Biochemist: The target is bacterial ribosome-binding factor A: MPSRRLFRVSESIRSVLARLVTRERTLEGKLITITGVEVSPDLRHAQVYVTHLDGSSPDADIIHTLNMLKEEWQGELNKTLHIKYTPRLHFHVDEAQRRGDRILQIMTEIEPPPSP

The starting antibody Fv, numbered sequentially along each chain, is: VH: EVQLLESGGGLVQPGGSLRLSCAASGFDFGIYTMSWVRQAPGKGLEWVSAIRGGEGNTYYADSVKGRFTISRDNSKNTLYLQMNSLRAEDTAVYYCAKKSGLRLYWGQGTLVTVSS VL: DIQMTQSPSSLSASVGDRVTITCRASQSVLIDLNWYQQKPGKAPKLLIYAAKHLQSGVPSRFSGSGSGTDFTLTISSLQPEDFATYYCQQFGPYGRLTFGQGTKVEIK

Here is the predicted structure of the unmutated complex.
Amino acid sequence: MPSRRLFRVSESIRSVLARLVTRERTLEGKLITITGVEVSPDLRHAQVYVTHLDGSSPDADIIHTLNMLKEEWQGELNKTLHIKYTPRLHFHVDEAQRRGDRILQIMTEIEPPPSP
Amino acid sequence: EVQLLESGGGLVQPGGSLRLSCAASGFDFGIYTMSWVRQAPGKGLEWVSAIRGGEGNTYYADSVKGRFTISRDNSKNTLYLQMNSLRAEDTAVYYCAKKSGLRLYWGQGTLVTVSS
Amino acid sequence: DIQMTQSPSSLSASVGDRVTITCRASQSVLIDLNWYQQKPGKAPKLLIYAAKHLQSGVPSRFSGSGSGTDFTLTISSLQPEDFATYYCQQFGPYGRLTFGQGTKVEIK
């Protein structure tokens, strides 16, 4: 039961963030995709994995822009999800997609995301 | 619509105290970083203080550190600036500002005059 | 602390002129730079955010460019309502904000 709930919350967060990425003008042309969301068991933290296809932007610049948007996006999540505590977002570039490791990660257990 | 309304400005003698308020509406107040910015007559804009959303960490410009205290009451959607040990150089219009992603929204300002 | 230097500090121009204002940061601020217009007795009004993005309701004669350390605000054809002071602003760590000294645009 907890893993089904965590999966539904994670999918809801992914859906909202995907729409926010599409609408965000400062991310236009970066071709950003939300590739995964992992919510902590206490629902207080969400690890958000992204890819981007724009070869001209370093990963750090993309993560910086996402961190600048974090508060506003947490506000949109709070409005949409109607949960007691909105998870704090933590953004990462999805290294596994770049090296074709995505299949391996799906088939193996992944350690819980670290606390902030 | 984001609305920010400052109040509590006035005339005060050097060494005196004032408390400024900023009434906020149109957004989920507690999750956003809020700032005070001031402008002395005929001068440019100067950041004074900020309070982060969430954990509520506070930060101050060196010119006001130890004399001013920023705080917020999320249940009243109100930002505060307690100004103690006021000096003539603190004379300014004080603006409340909301950080929204890569933007700021501003209030109308409240005038503080420090004069003997 | 990052220093923001605007130039010029003032300029005189006529209606219809192309006006260019520059802002230099002492170190890279990526695209975290906003431009504001301020008229006497009023709060600053956002014109451009994130270096180049026009705020809703701002006329298209305003444009922004640049990244890193060098940024430009351009008014393609100055209008009577554009006589004001203009500020650049960047976001520092821990909620710190840094502003340029301002550029006053006056009627010639």

Structural biologist: Every structure here is predicted, and every binding outcome is inferred from those structures, not measured.

Biochemist: With H: and L: marking the heavy and light chains, and target residues unprefixed, is H:R52→N with L:Y49→W an upgrade?

Structural biologist: H:R52 in CDR-H2 grazes E71, and framework residue L:Y49 rests against T26. The prediction is more of a sidegrade, so the starting design remains the current lead. Asparagine finds no stable contact, tryptophan brushes R25 and T26, and H:S100 gains a hydrogen bond to E72.

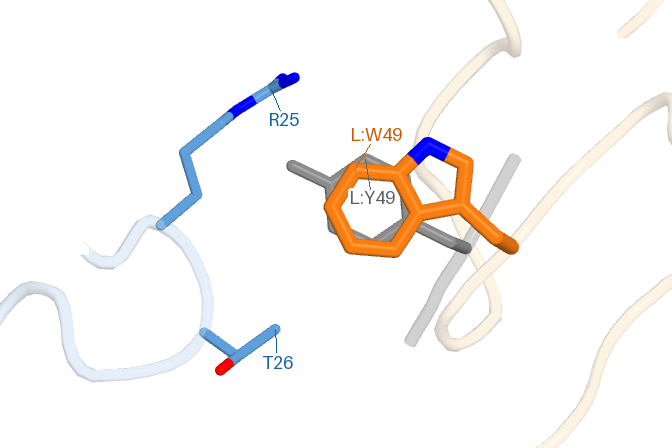
L:Y49→W beside R25 and T26, with the old side chain gray, the new one orange and target residues blue. The close-ups each come from a single predicted structure, whose polar contacts are dashed; the discussion ignores those that don't recur across predictions.

Biochemist: Characterise the effect of H:G30→E on binding.

Structural biologist: This CDR-H1 glycine has no stable target contact. The effect is favourable: predicted binding improves, making this the current lead. Glutamate also lacks a partner, so it probably acts indirectly. Salt bridges form from H:R52 to E71 and H:K99 to E72, and H:I31 meets E72, although H:T33 and L:D32 lose hydrogen bonds to E71 and H64 respectively.

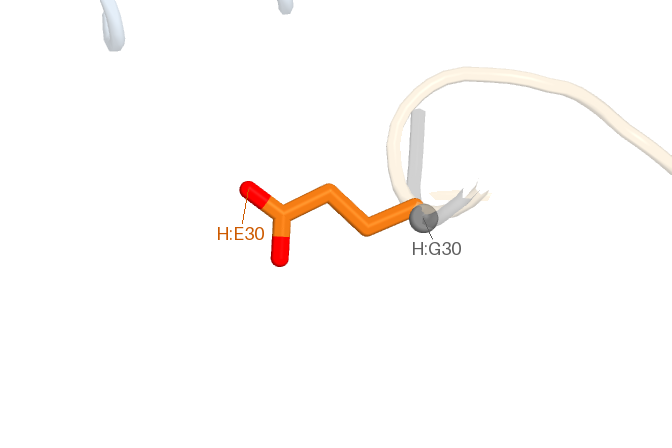
H:G30→E, with the old binder overlaid on the new pose and no target residue near enough to draw.

Biochemist: Imagine adding H:I31→L and L:L30→F. How would affinity compare?

Structural biologist: H:I31 lies against E72, G75 and E76, and L:L30 in CDR-L1 against H64. Predicted affinity is lower. The pose shifts, leucine only skims the target, and phenylalanine meets D61. Despite new hydrogen bonds to N78 and E71, salt bridges to K79 and E72 disappear. Either new shape might be displacing the binder.

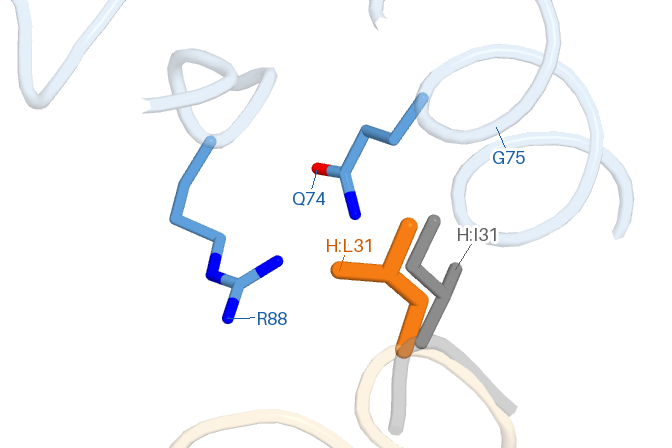
H:I31→L near Q74, G75 and R88, with the old binder overlaid on the new pose.

Biochemist: Is H:R52→E with L:H53→I an upgrade?

Structural biologist: H:R52 forms a salt bridge with E71, and L:H53 in CDR-L2 contacts T26. Yes, a predicted upgrade, and both substitutions carry forward. Glutamate gives up the bridge, but isoleucine covers R25 and T26, plausibly suiting their nonpolar portions. The pose shifts, bringing H:I31 against E71 and Q74 and moving H:D28 from K79 to N78. Neither substitution can be credited alone.

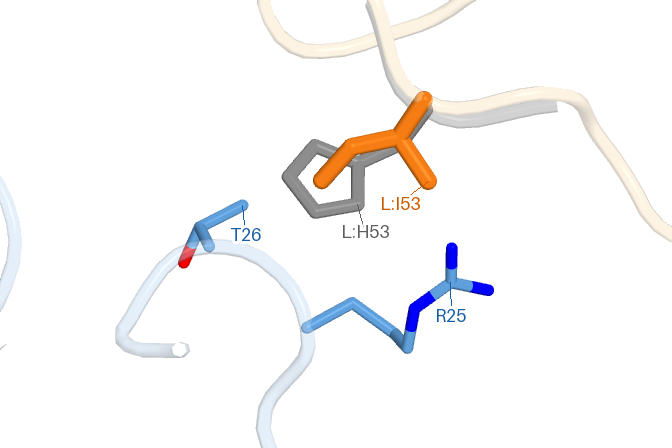
L:H53→I beside R25 and T26, with the old binder overlaid on the new pose.

Biochemist: What effect does L:A50→S have?

Structural biologist: This CDR-L2 alanine lightly touches T26. The effect is unfavourable: modelled binding suffers. Serine touches T26 just as lightly, so the contacts don't explain the loss.

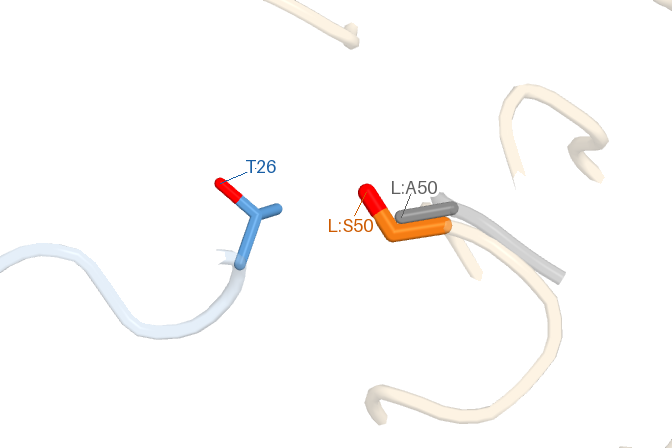
L:A50→S beside T26.

Biochemist: How would affinity compare with H:D28→T and L:G95→N?

Structural biologist: H:D28 in CDR-H1 hydrogen-bonds to N78, while L:G95 in CDR-L3 has no lasting contact. Predicted affinity is higher, and this becomes the current lead. Threonine keeps the bond and adds packing against N78, perhaps through its methyl group. L:N95 finds no partner, and H:K99 loses its hydrogen bond to the M68 backbone. The packing may explain the gain, but the substitutions aren't separated.

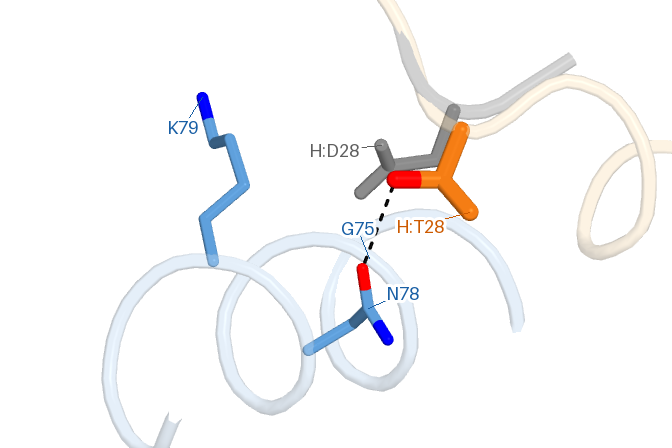
H:D28→T near G75, N78 and K79.

Biochemist: Is L:Y49→P with L:I53→T an upgrade?

Structural biologist: L:Y49 brushes R25 and T26, and L:I53 sits against both. No, a large predicted downgrade. Proline loses touch and threonine keeps only R25. Although L:I31 picks up T26, the H:K98 salt bridge to E72 and H:L102 packing against L69 vanish. Proline may distort the framework, while threonine offers less nonpolar surface.

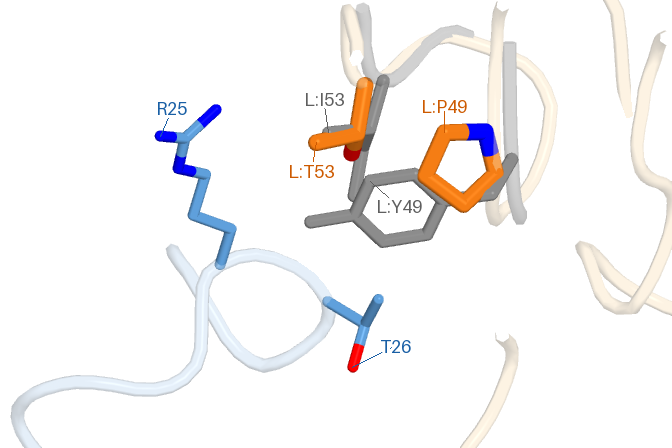
L:I53→T and L:Y49→P beside R25 and T26.

Biochemist: Characterise H:I31→Q with H:K99→M.

Structural biologist: H:I31 nestles among E71, Q74, G75, N78 and T86, and H:K99 in CDR-H3 lies against M68. Strongly unfavourable: predicted binding suffers badly. Glutamine only skims that patch, and methionine leaves M68 to graze E71. The H:K98 bridge goes too. Looser packing and less positive charge near the target's glutamates could both contribute.

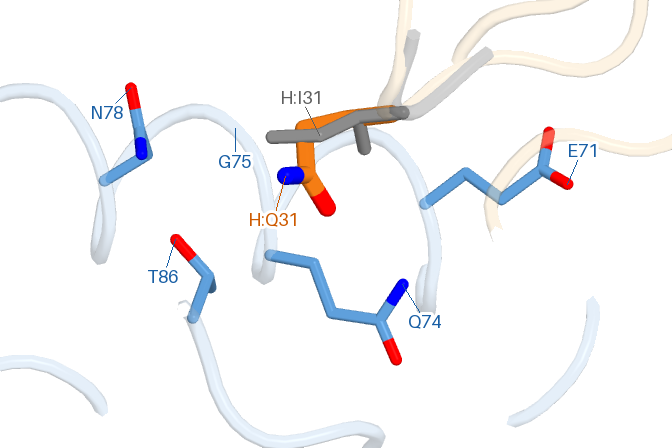
H:I31→Q among E71, Q74, G75, N78 and T86.

Biochemist: Imagine a variant differing only by H:G101→Y and L:Y49→G. How does it compare?

Structural biologist: H:G101 in CDR-H3 grazes M68, L69 and E72, as L:Y49 does R25 and T26. Expected affinity is lower. The new tyrosine presses against L69 and E72, but L:G49 loses contact, and packing weakens at H:T28, H:I31 and H:L102. The added ring may crowd its neighbours, or the removed one may have supported them.

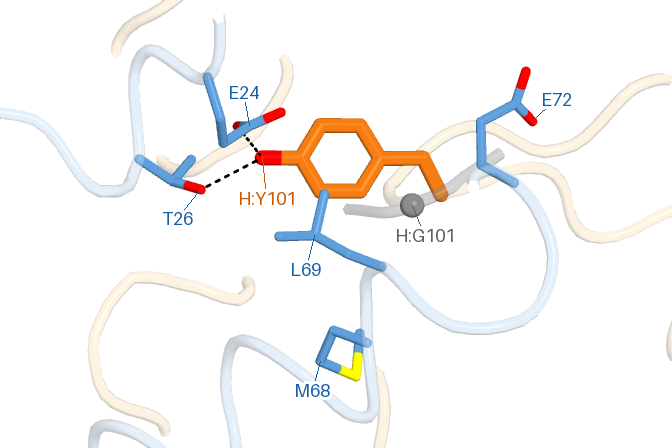
H:G101→Y near E24, T26, M68, L69 and E72.

Biochemist: Would H:G53→H with L:D32→T be an upgrade?

Structural biologist: H:G53 in CDR-H2 just reaches E71, and L:D32 in CDR-L1 hydrogen-bonds to H64. No, a large downgrade in the predictions. Histidine gains a hydrogen bond to R88, but threonine loses the one to H64, and H:T28 lets go of N78. The new bond apparently cannot repay those losses.

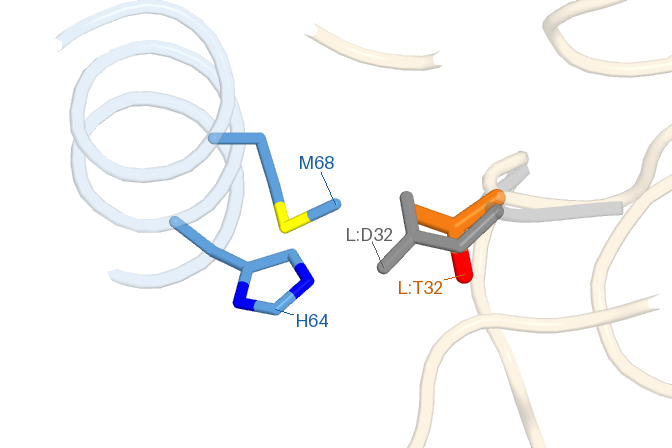
L:D32→T near H64 and M68.

Biochemist: How does L:I31→L affect binding?

Structural biologist: This CDR-L1 isoleucine has a glancing contact with T26. The effect is neutral: predicted binding is about the same, and the current lead stays. Leucine loses that contact, suggesting it contributes little.

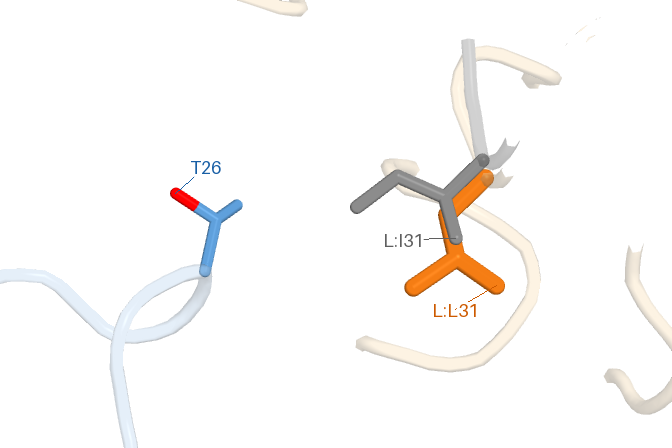
L:I31→L near T26.

Biochemist: Suppose only L:L54→F differs. How would affinity compare?

Structural biologist: L:L54 in CDR-L2 brushes R25. Computed affinity is comparable, so leucine stays. Phenylalanine makes the same faint contact, probably too peripheral for its ring to matter.

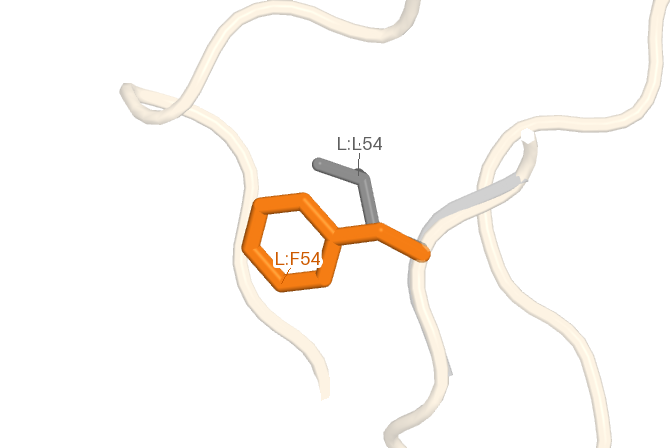
L:L54→F, with no target residue near enough to draw.

Biochemist: Is H:G101→S with L:Y49→F an upgrade?

Structural biologist: The glycine lightly meets M68, L69 and E72, and the tyrosine R25 and T26. No, a predicted downgrade. Serine keeps glycine's contacts, but phenylalanine holds none, while H:K98 loses E72 and H:L102 loses L69. Either glycine's flexibility or tyrosine's hydroxyl could matter.

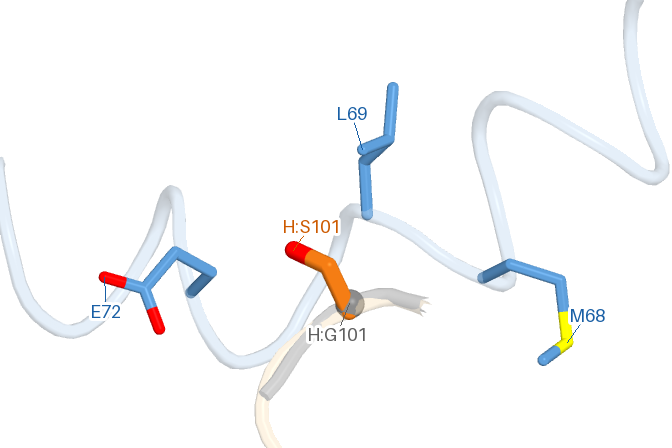
H:G101→S near M68, L69 and E72.

Biochemist: Characterise L:Y49→E with L:F91→Y.

Structural biologist: L:Y49 skims R25 and T26, while L:F91 in CDR-L3 rests on M68. Unfavourable: modelled binding suffers. L:Y91 retains M68, but glutamate finds no partner, and H:L102 loses T26 and L69. That hints at L:49, without clearing the other substitution.

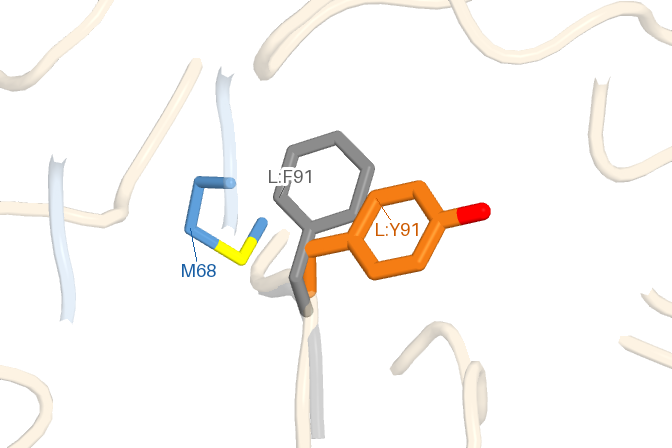
L:F91→Y beside M68.

Biochemist: Imagine L:Y49→I alone. What happens to affinity?

Structural biologist: Again, the tyrosine only brushes R25 and T26. Predicted affinity is lower. Isoleucine makes no lasting contact, H:L102 loses T26, and both H:Y32 and H:K98 lose their hold on E72. This isolated substitution suggests that the tyrosine supports the interface beyond its own contacts.

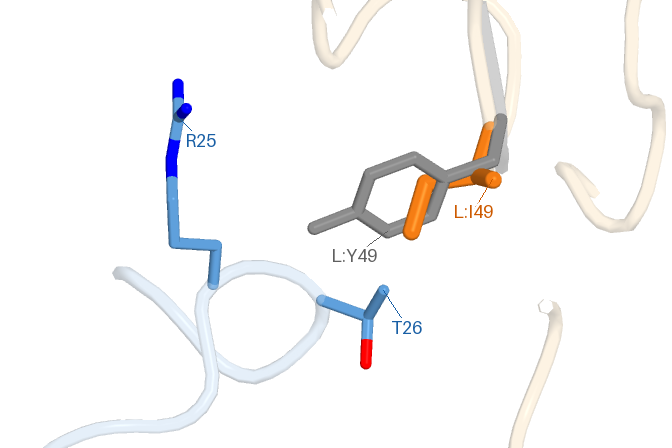
L:Y49→I near R25 and T26.

Biochemist: Is H:I31→T with H:Y32→D an upgrade?

Structural biologist: In CDR-H1, H:I31 contacts E71, Q74, G75, N78 and T86, and H:Y32 lies against E71 and E72. No, a large predicted downgrade. Threonine keeps only Q74, G75 and T86, while aspartate puts negative charge beside E71, probably repelling it. H:T28 switches its hydrogen bond from N78 to the G75 backbone, and the H:K98 bridge breaks.

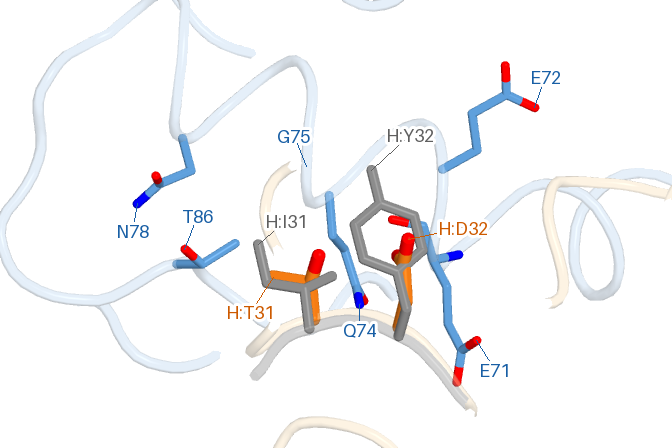
H:I31→T and H:Y32→D among E71, E72, Q74, G75, N78 and T86.

Biochemist: Which design is best overall?

Structural biologist: The variant carrying H:D28→T, H:G30→E, H:R52→E, L:H53→I and L:G95→N is predicted to bind far better than the start, with a confidently modelled interface: VH: EVQLLESGGGLVQPGGSLRLSCAASGFTFEIYTMSWVRQAPGKGLEWVSAIEGGEGNTYYADSVKGRFTISRDNSKNTLYLQMNSLRAEDTAVYYCAKKSGLRLYWGQGTLVTVSS VL: DIQMTQSPSSLSASVGDRVTITCRASQSVLIDLNWYQQKPGKAPKLLIYAAKILQSGVPSRFSGSGSGTDFTLTISSLQPEDFATYYCQQFGPYNRLTFGQGTKVEIK

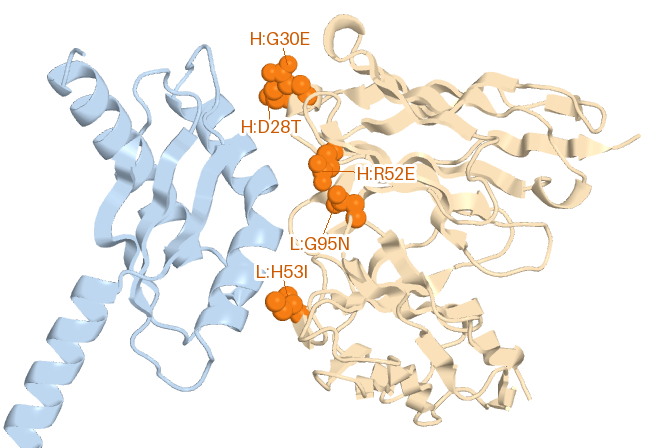
The whole final complex, with the target pale blue, the binder pale orange and side chains that differ from the start as orange spheres.

Biochemist: What does this target want from a binder?

Structural biologist: The predictions favour close packing on a mostly helical surface, secured by a few polar contacts. In CDR-H1, that means threonine at H:28 against N78, isoleucine at H:31 in the patch around Q74 and G75, an aromatic H:Y32 against E71 and E72, and H:T33 hydrogen-bonding to E71. Positive H:K98 pairs with E72, while H:K99, H:L102 and L:F91 offer nonpolar surface to M68. L:L30 and the hydrogen-bonding L:D32 hold H64, and hydrophobic L:I53 covers R25 and T26.

They also favour keeping L:A50, H:G101 and L:Y49, where only tryptophan appears tolerated as a replacement. They disfavour negative charge at H:32, replacing H:I31 even with leucine, and trading established contacts for new ones from bulky residues at H:53 or H:101. Most of these preferences come from paired substitutions, so each position's share remains uncertain.